The surface that the binder covered was one face of a small bacterial protein, a DUF2283 domain-containing protein, from a family whose name simply marks its function as unknown. Strands formed the middle of that face and loops its edges. Greasy side chains sat there among acidic ones, with a run of small residues to one side. The binder was a nanobody, which reached this surface mainly through its three variable loops, CDR1, CDR2 and CDR3.

Target sequence: MTLAKIDLSLYTQLVTNIKHLPSQDFYLSYDAKADVVYINFQNPAASADDSELTHDDVIIRYNKHDEIIGLTILHASKR

Starting nanobody sequence: QVQLVESGGGLVQAGGSLRLSCAASGFTGYPLLMAWYRQAPGKEREWVAAILVSKGTTRYADSVKGRFTISRDNAKNTVYLQMNSLKPEDTAVYYCNVLIVLDNGLQRVYWGQGTQVTVSA

Predicted starting complex, target first:
């Protein structure tokens, strides 16, 4: 029996800044074809009432109380 | 079924203009971002322009700034790319995509099948 190798450093590097996130719960997915990372700070994910695109190519999504509910990171791999 | 239909491609002489259209339909939820990409033969697909649906904020790749304009018709879920001062280097298949916020709050990108733009010297 051969166990699959996994590079744990990739995953531990991914969470290095976890203490600085605005929520204890977040959901992240990546669309490789579009090169976009989706971050949702609640489950279930909520519809945005407003959004803005930063000069750093991040879409910030807000609820009706102006609270941030997610980020959409464009050109994610090119940072 | 989500469908994106690009149109407006064709053959044009250098220095000319074309206007591409992309109509998005068949989705639930709402569009957040609409964008154009292009792919020349033997090259990787590259981003060209994007527009944020809510505010109309636009972004352009450096190679097209000042020549291309992205715009949107809010009533029709249609995005346009006005391409002026075209160069042979702009020759590519142009794809639109749309980033949709689905009814469950998750996001998904859908792609069109592309329209050919050929710029002759």
């Amino acid at each position: 029996m051969t166990l699959a190798k996994i590079d744990l450093s990739l995953y531990t590097q991914l969470v290095t800044n976890i203490k600085h996130l605005p929520s204890q719960d977040f959901y992240l997915s990546y669309d490789a074809k579009a090169d976009v990372v989706y971050i949702n700070f609640q489950n279930p994910a909520a519809s945005a009432d407003d959004s803005e695109l930063t000069h750093d190519d991040v879409i910030i999504r807000y609820n009706k109380h102006d609270e941030i509910i997610g980020l959409t990171i464009l050109h994610a791999s090119k940072r | 079924q989500v469908q994106l239909v690009e149109s407006g491609g064709g053959l044009v002489q250098a220095g000319g203009s074309l206007r591409l259209s992309c109509a998005a339909s068949g989705f639930t939820g709402y569009p957040l971002l609409m964008a154009w990409y292009r792919q020349a033969p033997g090259k990787e697909r590259e981003w060209v322009a994007a527009i944020l649906v809510s505010k109309g904020t636009t972004r352009y790749a450096d190679s097209v700034k000042g020549r291309f304009t992205i715009s949107r018709d809010n009533a029709k879920n249609t995005v346009y790319l006005q391409m002026n001062s075209l160069k042979p280097e702009d020759t590519a298949v142009y794809y639109c995509n749309v980033l949709i916020v689905l009814d469950n709050g998750l996001q998904r990108v859908y792609w069109g099948q592309g329209t050919q733009v050929t710029v002759s010297a």

Residues were numbered sequentially along each chain, not by an antibody scheme. Nobody made or tested any of these proteins in the laboratory; the structures and the effects on binding were all computed.

In the starting model, CDR1 lay over the target's Ile59 and Leu74. CDR2 faced the acidic residues Asp50 and Asp57, and CDR3 ran past Tyr38 towards Ala34 and the small residues Ala45 and Ala46. Each variant was compared with the best design so far, and replaced it only if it was predicted to be better.

The first variant was p.Lys55Gln/p.Gly105Asp. Lys55, in CDR2, made a salt bridge with the target's Asp50 and a hydrogen bond to the backbone of Ser51. Gly105, in CDR3, only brushed Asn40, Ala45 and Ala46. In simulations of the complex with the target, this variant was predicted to bind less favorably than the best design so far, which stayed as it was. The model gave no trustworthy placement for the new side chains. Glutamine has no charge to offer Asp50, which may have contributed, but Asp105 came in at the same time.

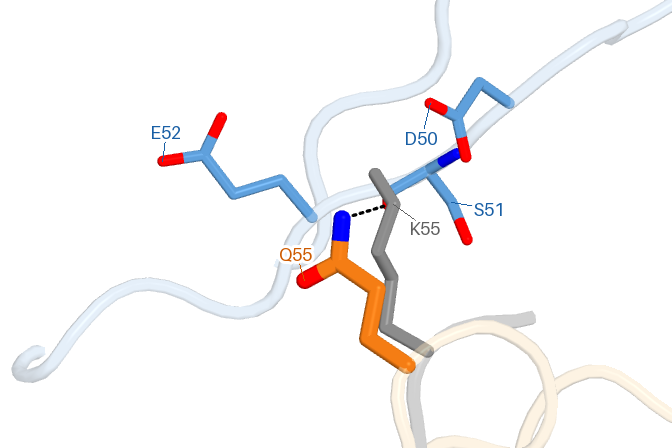
Close-up of p.Lys55Gln, with the old side chain in gray, the new one in orange and the target's Asp50, Ser51 and Glu52 in blue. Dashes in these pictures mark polar contacts in a single prediction; only those that persist from model to model count as bonds in the text.

Next came p.Leu33Lys/p.Ser54Met. Leu33, in CDR1, rested on the target's Ile59 and Leu74. Ser54, in CDR2, hydrogen-bonded to Ser51, both to its side chain and to its backbone. It seemed that this pair, when placed in the best design so far, was strongly unfavorable to predicted binding, and neither mutation was kept. Again the new contacts could not be read with confidence. Lysine probably suited the greasy spot poorly because of its charge, though the loss of Ser54 may have mattered as much.

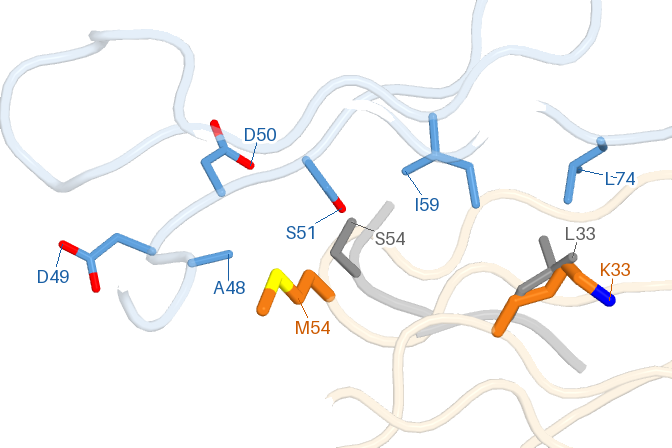
Close-up of p.Leu33Lys/p.Ser54Met, with the target's Asp50, Ser51, Ile59 and Leu74 among the residues drawn.

The variant p.Val101Ile/p.Gly105Asn changed two places in CDR3. Val101 had no steady contact with the target, and Gly105 had only its light touches on Asn40, Ala45 and Ala46. Benchmarked against the best design so far, this variant ranked higher for predicted binding, so both mutations were carried forward. Ile101 lightly met the target's Ala48 and Arg61. Asn105 formed a hydrogen bond to the backbone of Ala45 and nestled against Ala45, Ala46 and Ser47. Asparagine has a polar side chain where glycine has none, which probably helped, but the pair was never separated.

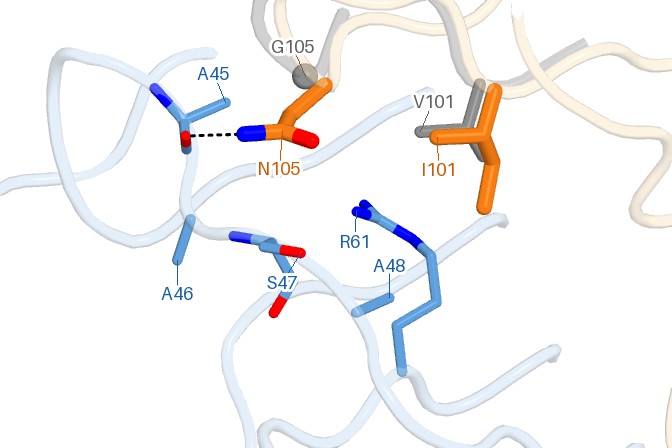
Close-up of p.Val101Ile/p.Gly105Asn, with the target's Ala45, Ala46, Ser47, Ala48 and Arg61.

On that new background came p.Lys55Leu/p.Asn105Asp. Lys55 still held its salt bridge with the target's Asp50 and its hydrogen bond to the backbone of Ser51, while Asn105 had the contacts just described. Here the two mutations lowered predicted binding by a large margin, and the best design so far was unchanged. No reliable pose came out for either new residue. Leucine cannot pair with the charge on Asp50, a likely part of the predicted loss; how much Asp105 added was unclear.

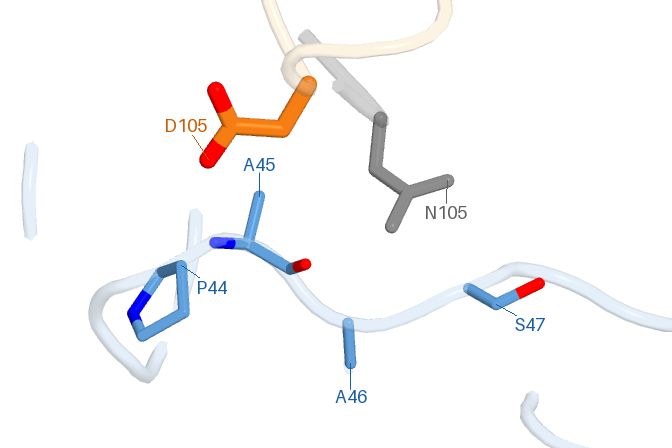
Close-up of p.Asn105Asp, the variant laid onto the earlier design's pose, with the target's Pro44, Ala45, Ala46 and Ser47.

Then p.Leu32Pro/p.Arg59Lys. Leu32, in CDR1, leaned on the target's Ile59. Arg59, in CDR2, lay against Leu53, hydrogen-bonded to the backbone of Thr54 and made a salt bridge with Asp57. The modelled interface with the target after these mutations was plausibly much less stable, and both were dropped. The model could not place the new side chains dependably. Lysine keeps arginine's positive charge, so loss of charge could not be the reason; lysine can form fewer hydrogen bonds, and that may have counted, alongside whatever the proline did.

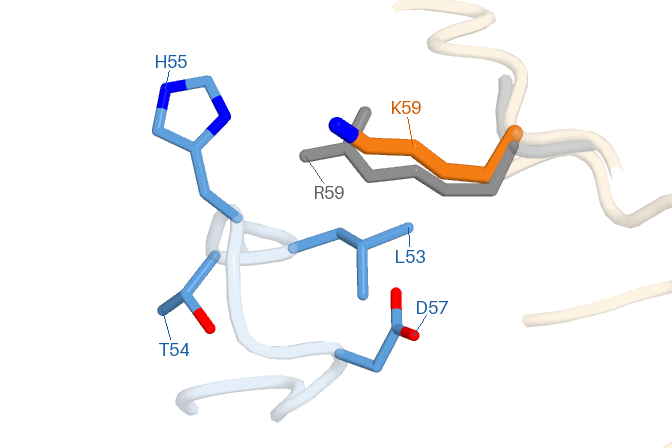
Close-up of p.Arg59Lys, the variant laid onto the earlier design's pose, with the target's Leu53, Thr54, His55 and Asp57.

The variant p.Leu52Ile/p.Lys55Arg stayed within CDR2 and made two gentle swaps. Leu52 touched the target's Glu52, Leu53 and Ile59, and Lys55 had its bonds to Asp50 and Ser51. Against the best design so far, the pair was predicted to leave the nanobody a much poorer binder, so it went no further. There was no dependable view of the new contacts. Greasy stayed greasy and positive stayed positive, so the plain chemistry did not explain the size of the drop. Side-chain shape may have mattered.

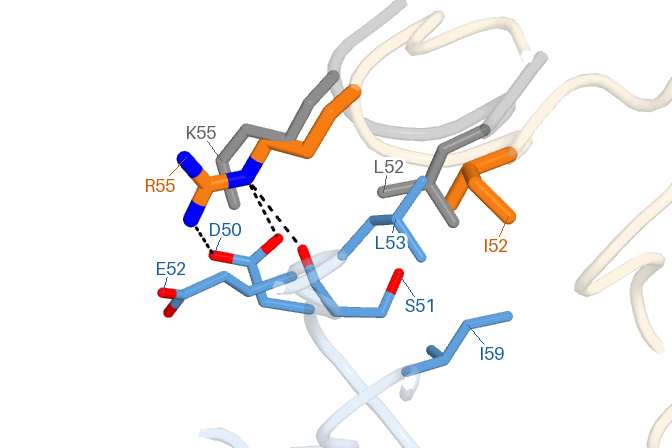
Close-up of p.Leu52Ile/p.Lys55Arg, with the target's Asp50, Ser51, Glu52, Leu53 and Ile59.

Back in CDR3, the next variant was p.Leu99Thr/p.Leu106Ile. Leu99 sat against the target's Tyr38, and Leu106 lightly met Asn40 and Ala45. In simulations of the complex with the target, this variant was predicted to bind less favorably than the best design so far, which was retained. Thr99 kept only a faint contact with Tyr38, while Ile106 moved onto the target's Tyr27. Elsewhere, the binder's Asn105 lost its hydrogen bond to Ala45. Threonine is smaller and more polar than leucine, so it probably covered Tyr38 less well, though Ile106 may have contributed.

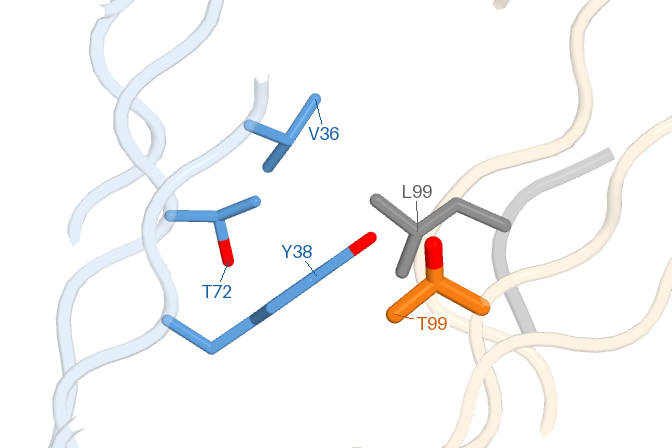
Close-up of p.Leu99Thr, with the target's Val36, Tyr38 and Thr72.

Two of these greasy positions then changed together in p.Leu33Arg/p.Leu99Gly. Leu33 was resting on the target's Ile59 and Leu74, and Leu99 on Tyr38. It seemed that this pair, when placed in the best design so far, was strongly unfavorable to predicted binding, and it was not kept. The modelled pose was too uncertain to show what replaced the old contacts. Arginine brought charge to a greasy spot and glycine left no side chain to cover Tyr38; either could have hurt.

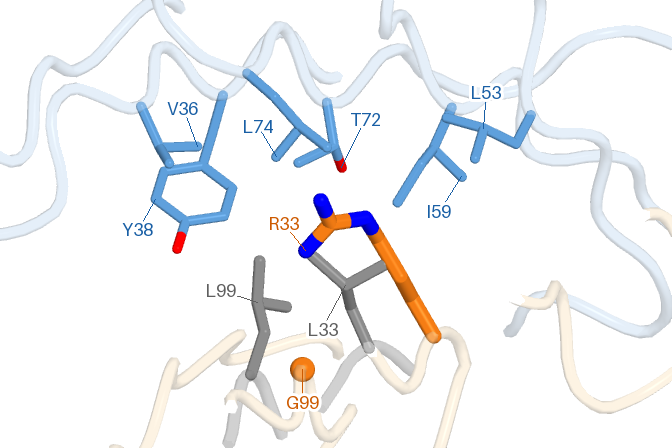
Close-up of p.Leu33Arg/p.Leu99Gly, with the target's Tyr38, Ile59, Thr72 and Leu74 among the residues drawn.

The variant p.Leu33Met/p.Val109Asn followed. Leu33 had the same two partners, Ile59 and Leu74, and Val109, near the end of CDR3, lay against the target's Ala34. Benchmarked against the best design so far, this variant ranked higher for predicted binding, and both mutations were carried forward. Met33 kept both of leucine's partners. Asn109 stayed on Ala34 and added hydrogen bonds to the target's Asp31 and Tyr38. In the framework, the binder's Glu44 gained a salt bridge with the target's Lys78. Asparagine can hydrogen-bond through its side chain and valine cannot, a likely source of some of the predicted gain, though Met33 came with it.

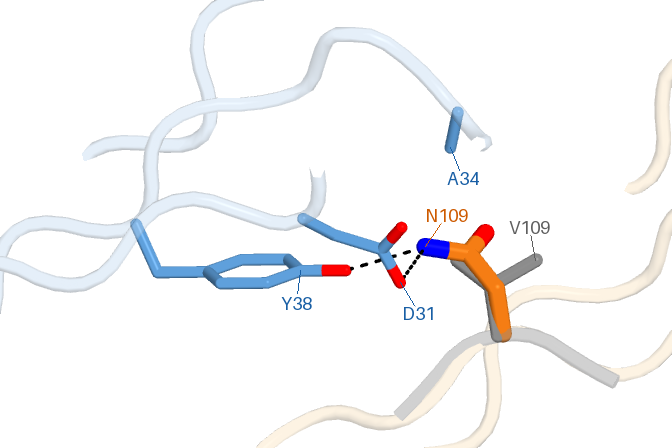
Close-up of p.Val109Asn, with the target's Asp31, Ala34 and Tyr38.

With those in place came p.Leu106Arg/p.Gln107Glu, both in CDR3. Leu106 made only slight contact with the target's Asn40 and Ala45. Gln107 lay on Tyr38 and hydrogen-bonded to Thr72. Here the two mutations kept predicted binding about steady, and the best design so far was left alone. Arg106 hydrogen-bonded to the target's Asn43. Glu107 stayed on Tyr38, gave up Thr72, and picked up a hydrogen bond to Asn40 and a salt bridge with Arg61. The new polar contacts may simply have balanced what was lost.

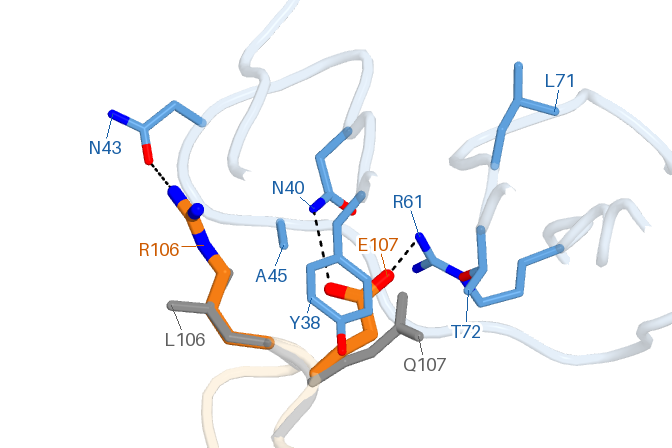
Close-up of p.Leu106Arg/p.Gln107Glu, with the target's Tyr38, Asn40, Asn43, Arg61 and Thr72 among the residues drawn.

The same glutamate returned with a different partner in p.Asn104Asp/p.Gln107Glu. Asn104, in CDR3, just grazed the target's Ala45, and Gln107 had its contacts with Tyr38 and Thr72. The modelled interface with the target after these mutations was plausibly less stable, and neither was adopted. Yet Glu107 kept Tyr38 and Thr72 and added a salt bridge with Arg61, while Asp104 still grazed Ala45. The contacts did not explain the drop. Asp104 brought a negative charge with no positive partner in view, which may have been a cost.

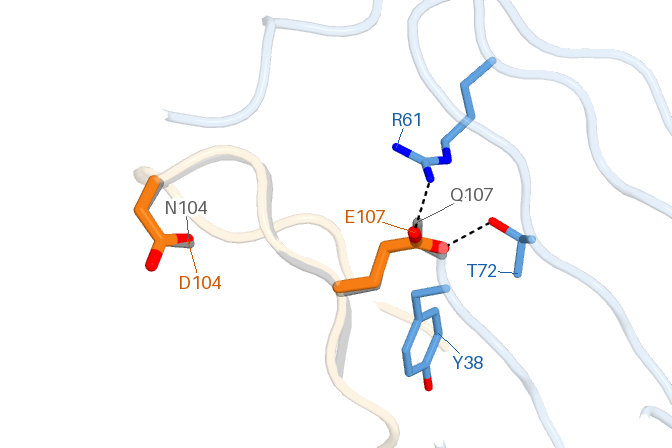
Close-up of p.Asn104Asp/p.Gln107Glu, with the target's Tyr38, Arg61 and Thr72.

Next was p.Arg59Lys/p.Gln107Trp. By now Arg59 touched the target's Leu53, His55 and Asp57, with a hydrogen bond to the backbone of His55 and a salt bridge with Asp57. Gln107 was still on Tyr38 and Thr72. Against the best design so far, the pair was predicted to leave the nanobody a much poorer binder, and it was set aside. Neither new side chain had a believable position. Tryptophan is far bulkier than glutamine and may not have fitted, but Lys59 was there too.

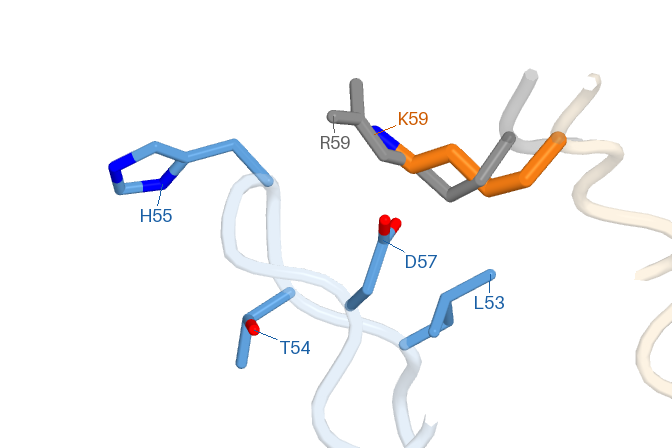
Close-up of p.Arg59Lys, with the target's Leu53, Thr54, His55 and Asp57.

A smaller residue took the second position in p.Arg59Lys/p.Gln107Val. The old contacts were the same: Arg59 with Leu53, His55 and Asp57, and Gln107 with Tyr38 and Thr72. In simulations of the complex with the target, this variant was predicted to bind far less favorably than the best design so far, which stood. The model once more offered no firm pose. Valine's side chain cannot form a hydrogen bond, so the one to Thr72 was probably lost, on top of any cost from Lys59.

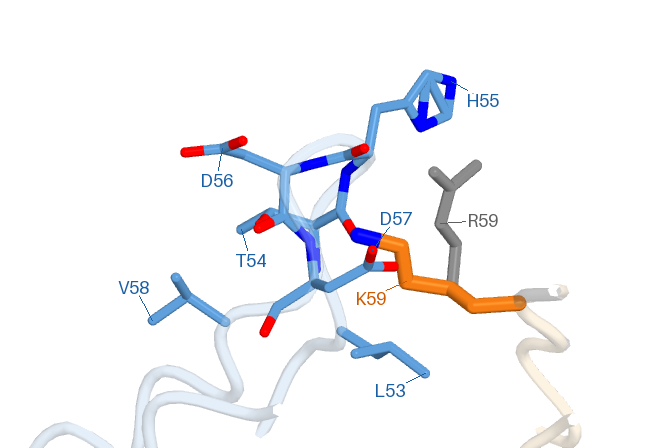
Close-up of p.Arg59Lys, the variant laid onto the earlier design's pose, with the target's Leu53, His55 and Asp57 among the residues drawn.

The variant p.Ile101Leu/p.Asn105Val went back to the two CDR3 positions changed earlier. Ile101 only skimmed the target's Arg61, and Asn105 held the backbone of Ala45 and lay along Ala45, Ala46 and Ser47. It seemed that this pair, when placed in the best design so far, was strongly unfavorable to predicted binding, and it was rejected. Leu101 lightly met Ala46 and Ala48, and Val105 had only weak contact with Asn40, Pro44 and Ala45. The hydrogen bond to Ala45 was gone, as valine's greasy side chain cannot make one, and that probably contributed to the predicted loss.

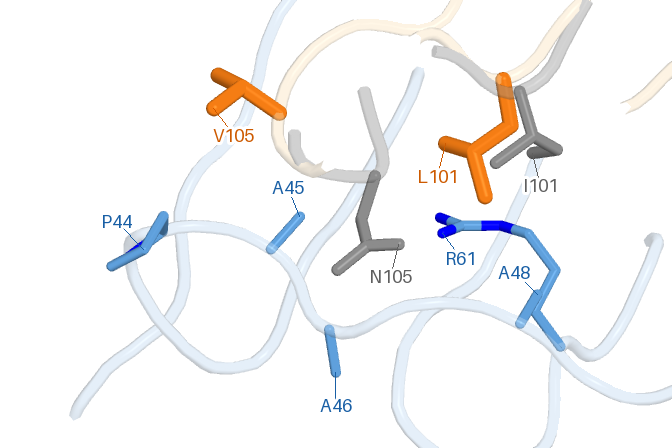
Close-up of p.Ile101Leu/p.Asn105Val, the old binder laid onto the new pose, with the target's Pro44, Ala45, Ala46, Ala48 and Arg61.

Then came p.Ser54His/p.Leu99Phe. Ser54 hydrogen-bonded to the target's Ser51, and Leu99 sat on Tyr38. Benchmarked against the best design so far, this variant ranked far lower for predicted binding, so both residues stayed as they were. Phe99 spread over Val36, Tyr38, Thr72 and Leu74, more than leucine had reached. His54, though, had only a slight contact with Asp50, and the salt bridge between the binder's Glu44 and the target's Lys78 disappeared. The wider greasy contact evidently did not make up for the rest; histidine's extra bulk may have been part of the problem.

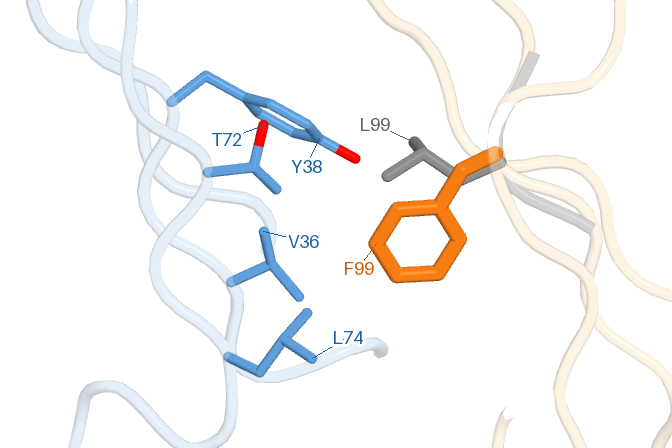
Close-up of p.Leu99Phe, with the target's Val36, Tyr38, Thr72 and Leu74.

In p.Ile101Val/p.Asn109His, position 101 returned to its starting residue. Ile101 had its faint contact with Arg61, and Asn109 hydrogen-bonded to the target's Asp31 and Tyr38 while touching Ala34. Here the two mutations lowered predicted binding by a large margin, and they were not kept. Val101 rested on Arg61. His109 touched Asp31, Ala34 and Tyr38 but hydrogen-bonded only to Tyr38, and the Glu44 salt bridge with Lys78 was lost as well. Histidine is larger than asparagine and may have fitted less neatly, but the contacts did not fully account for so large a drop.

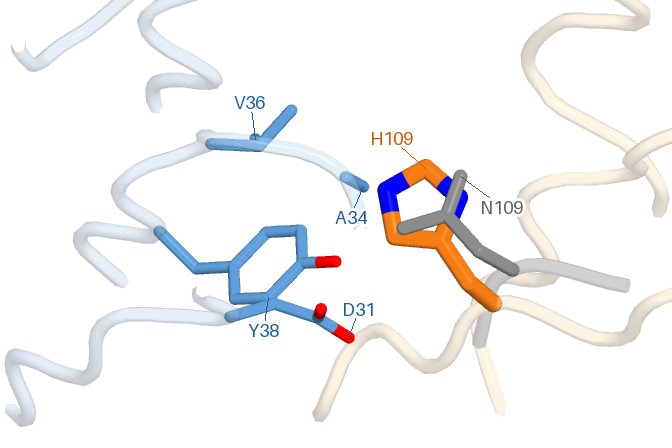
Close-up of p.Asn109His, with the target's Asp31, Ala34, Val36 and Tyr38.

The variant p.Met33Leu/p.Asn105Gly put two starting residues back. Met33 lay on the target's Ile59 and Leu74, and Asn105 on Ala45, Ala46 and Ser47, with its hydrogen bond to the backbone of Ala45. The modelled interface with the target after these mutations was plausibly much less stable, so methionine and asparagine remained. Leu33 had the same two partners as methionine. Gly105 barely reached its neighbors and, having no side chain, could not replace asparagine's hydrogen bond. That was the likelier source of the predicted loss, though not a proven one.

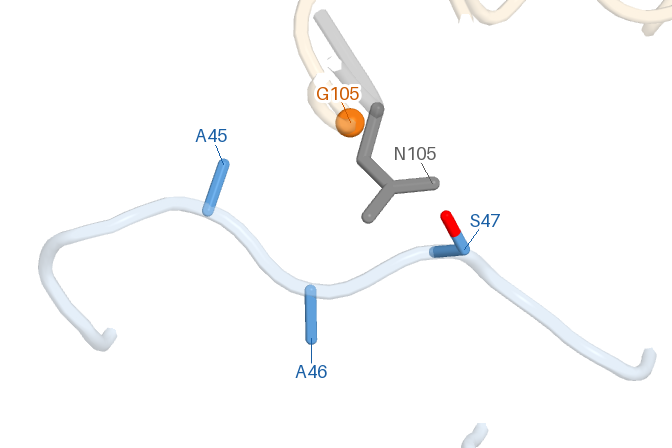
Close-up of p.Asn105Gly, with the target's Ala45, Ala46 and Ser47.

In p.Met33Ile/p.Arg59Asn, Met33 again started on Ile59 and Leu74, and Arg59 on Leu53, His55 and Asp57, with its salt bridge to Asp57. Against the best design so far, the pair was predicted to leave the nanobody a poorer binder, and it was not adopted. Ile33 kept Ile59 but lost Leu74. Asn59 held Leu53 and Asp57 and hydrogen-bonded to Asp57 and to the backbone of Thr54. Asparagine is uncharged, so a hydrogen bond stood where the salt bridge had been, probably a weaker hold.

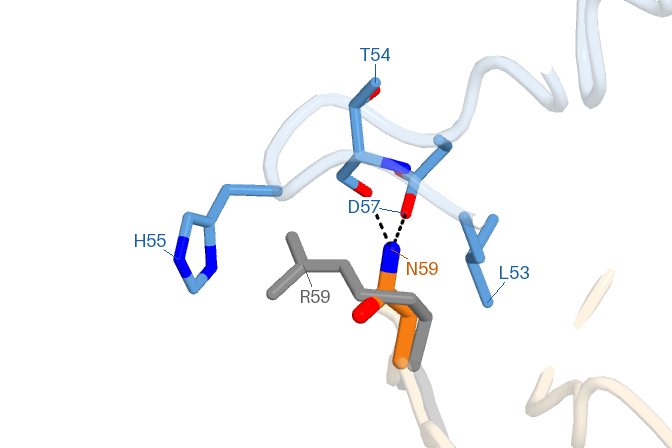
Close-up of p.Arg59Asn, with the target's Leu53, Thr54, His55 and Asp57.

The overall best was therefore the design carrying p.Leu33Met/p.Val101Ile/p.Gly105Asn/p.Val109Asn. It was predicted to bind far better than the starting nanobody, and its modelled interface was moderately confident.

Final nanobody sequence: QVQLVESGGGLVQAGGSLRLSCAASGFTGYPLMMAWYRQAPGKEREWVAAILVSKGTTRYADSVKGRFTISRDNAKNTVYLQMNSLKPEDTAVYYCNVLIILDNNLQRNYWGQGTQVTVSA

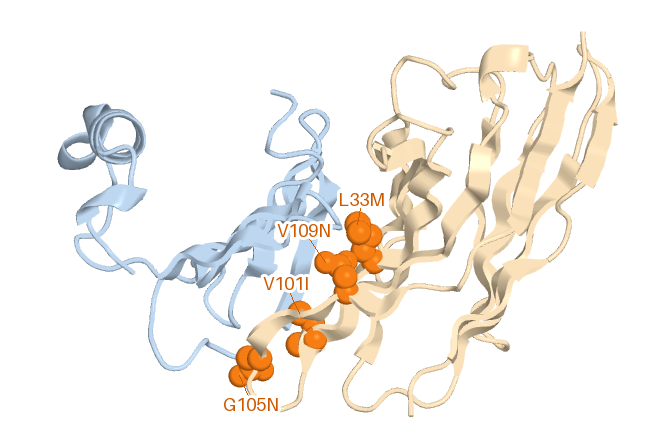
The whole final complex, with the target in pale blue, the binder in pale orange and the side chains that differ from the start as orange spheres.

So what did this target want from a binder? Every variant changed two residues at once, so these lessons are what the predictions favored, not separate verdicts on single residues.

At the acidic edge, they favored positive charge from CDR2: Lys55 facing the target's Asp50, and Arg59 facing Asp57. Charge alone did not seem to be enough, since variants with arginine at 55 or lysine at 59 also fell in the predictions. Between them, position 54 favored a small polar serine beside Ser51; methionine and histidine both came with large predicted losses.

Over the greasy center, position 33 favored an uncharged, flexible side chain. Methionine was in the best design, leucine made the same contacts, and lysine and arginine appeared only in variants predicted to do far worse. Position 99 favored leucine against Tyr38. Threonine, glycine and phenylalanine all came with predicted losses, so both too little cover and too much bulk are worth avoiding. Leu52 was best left alone, on the evidence of one paired variant.

Along CDR3, asparagine was favored at 105, where it could hold the backbone of Ala45, and at 109, where it could reach Asp31 and Tyr38. At 105, aspartate, valine and glycine were all found in variants predicted to be poorer, as was histidine at 109. Position 107 favored a polar side chain near Tyr38 and Thr72: glutamine served well, glutamate was tolerated in one pairing, and tryptophan and valine appeared only in variants that fell far. Isoleucine at 101 belonged to the best design, but its contacts were so slight that its own share remained open.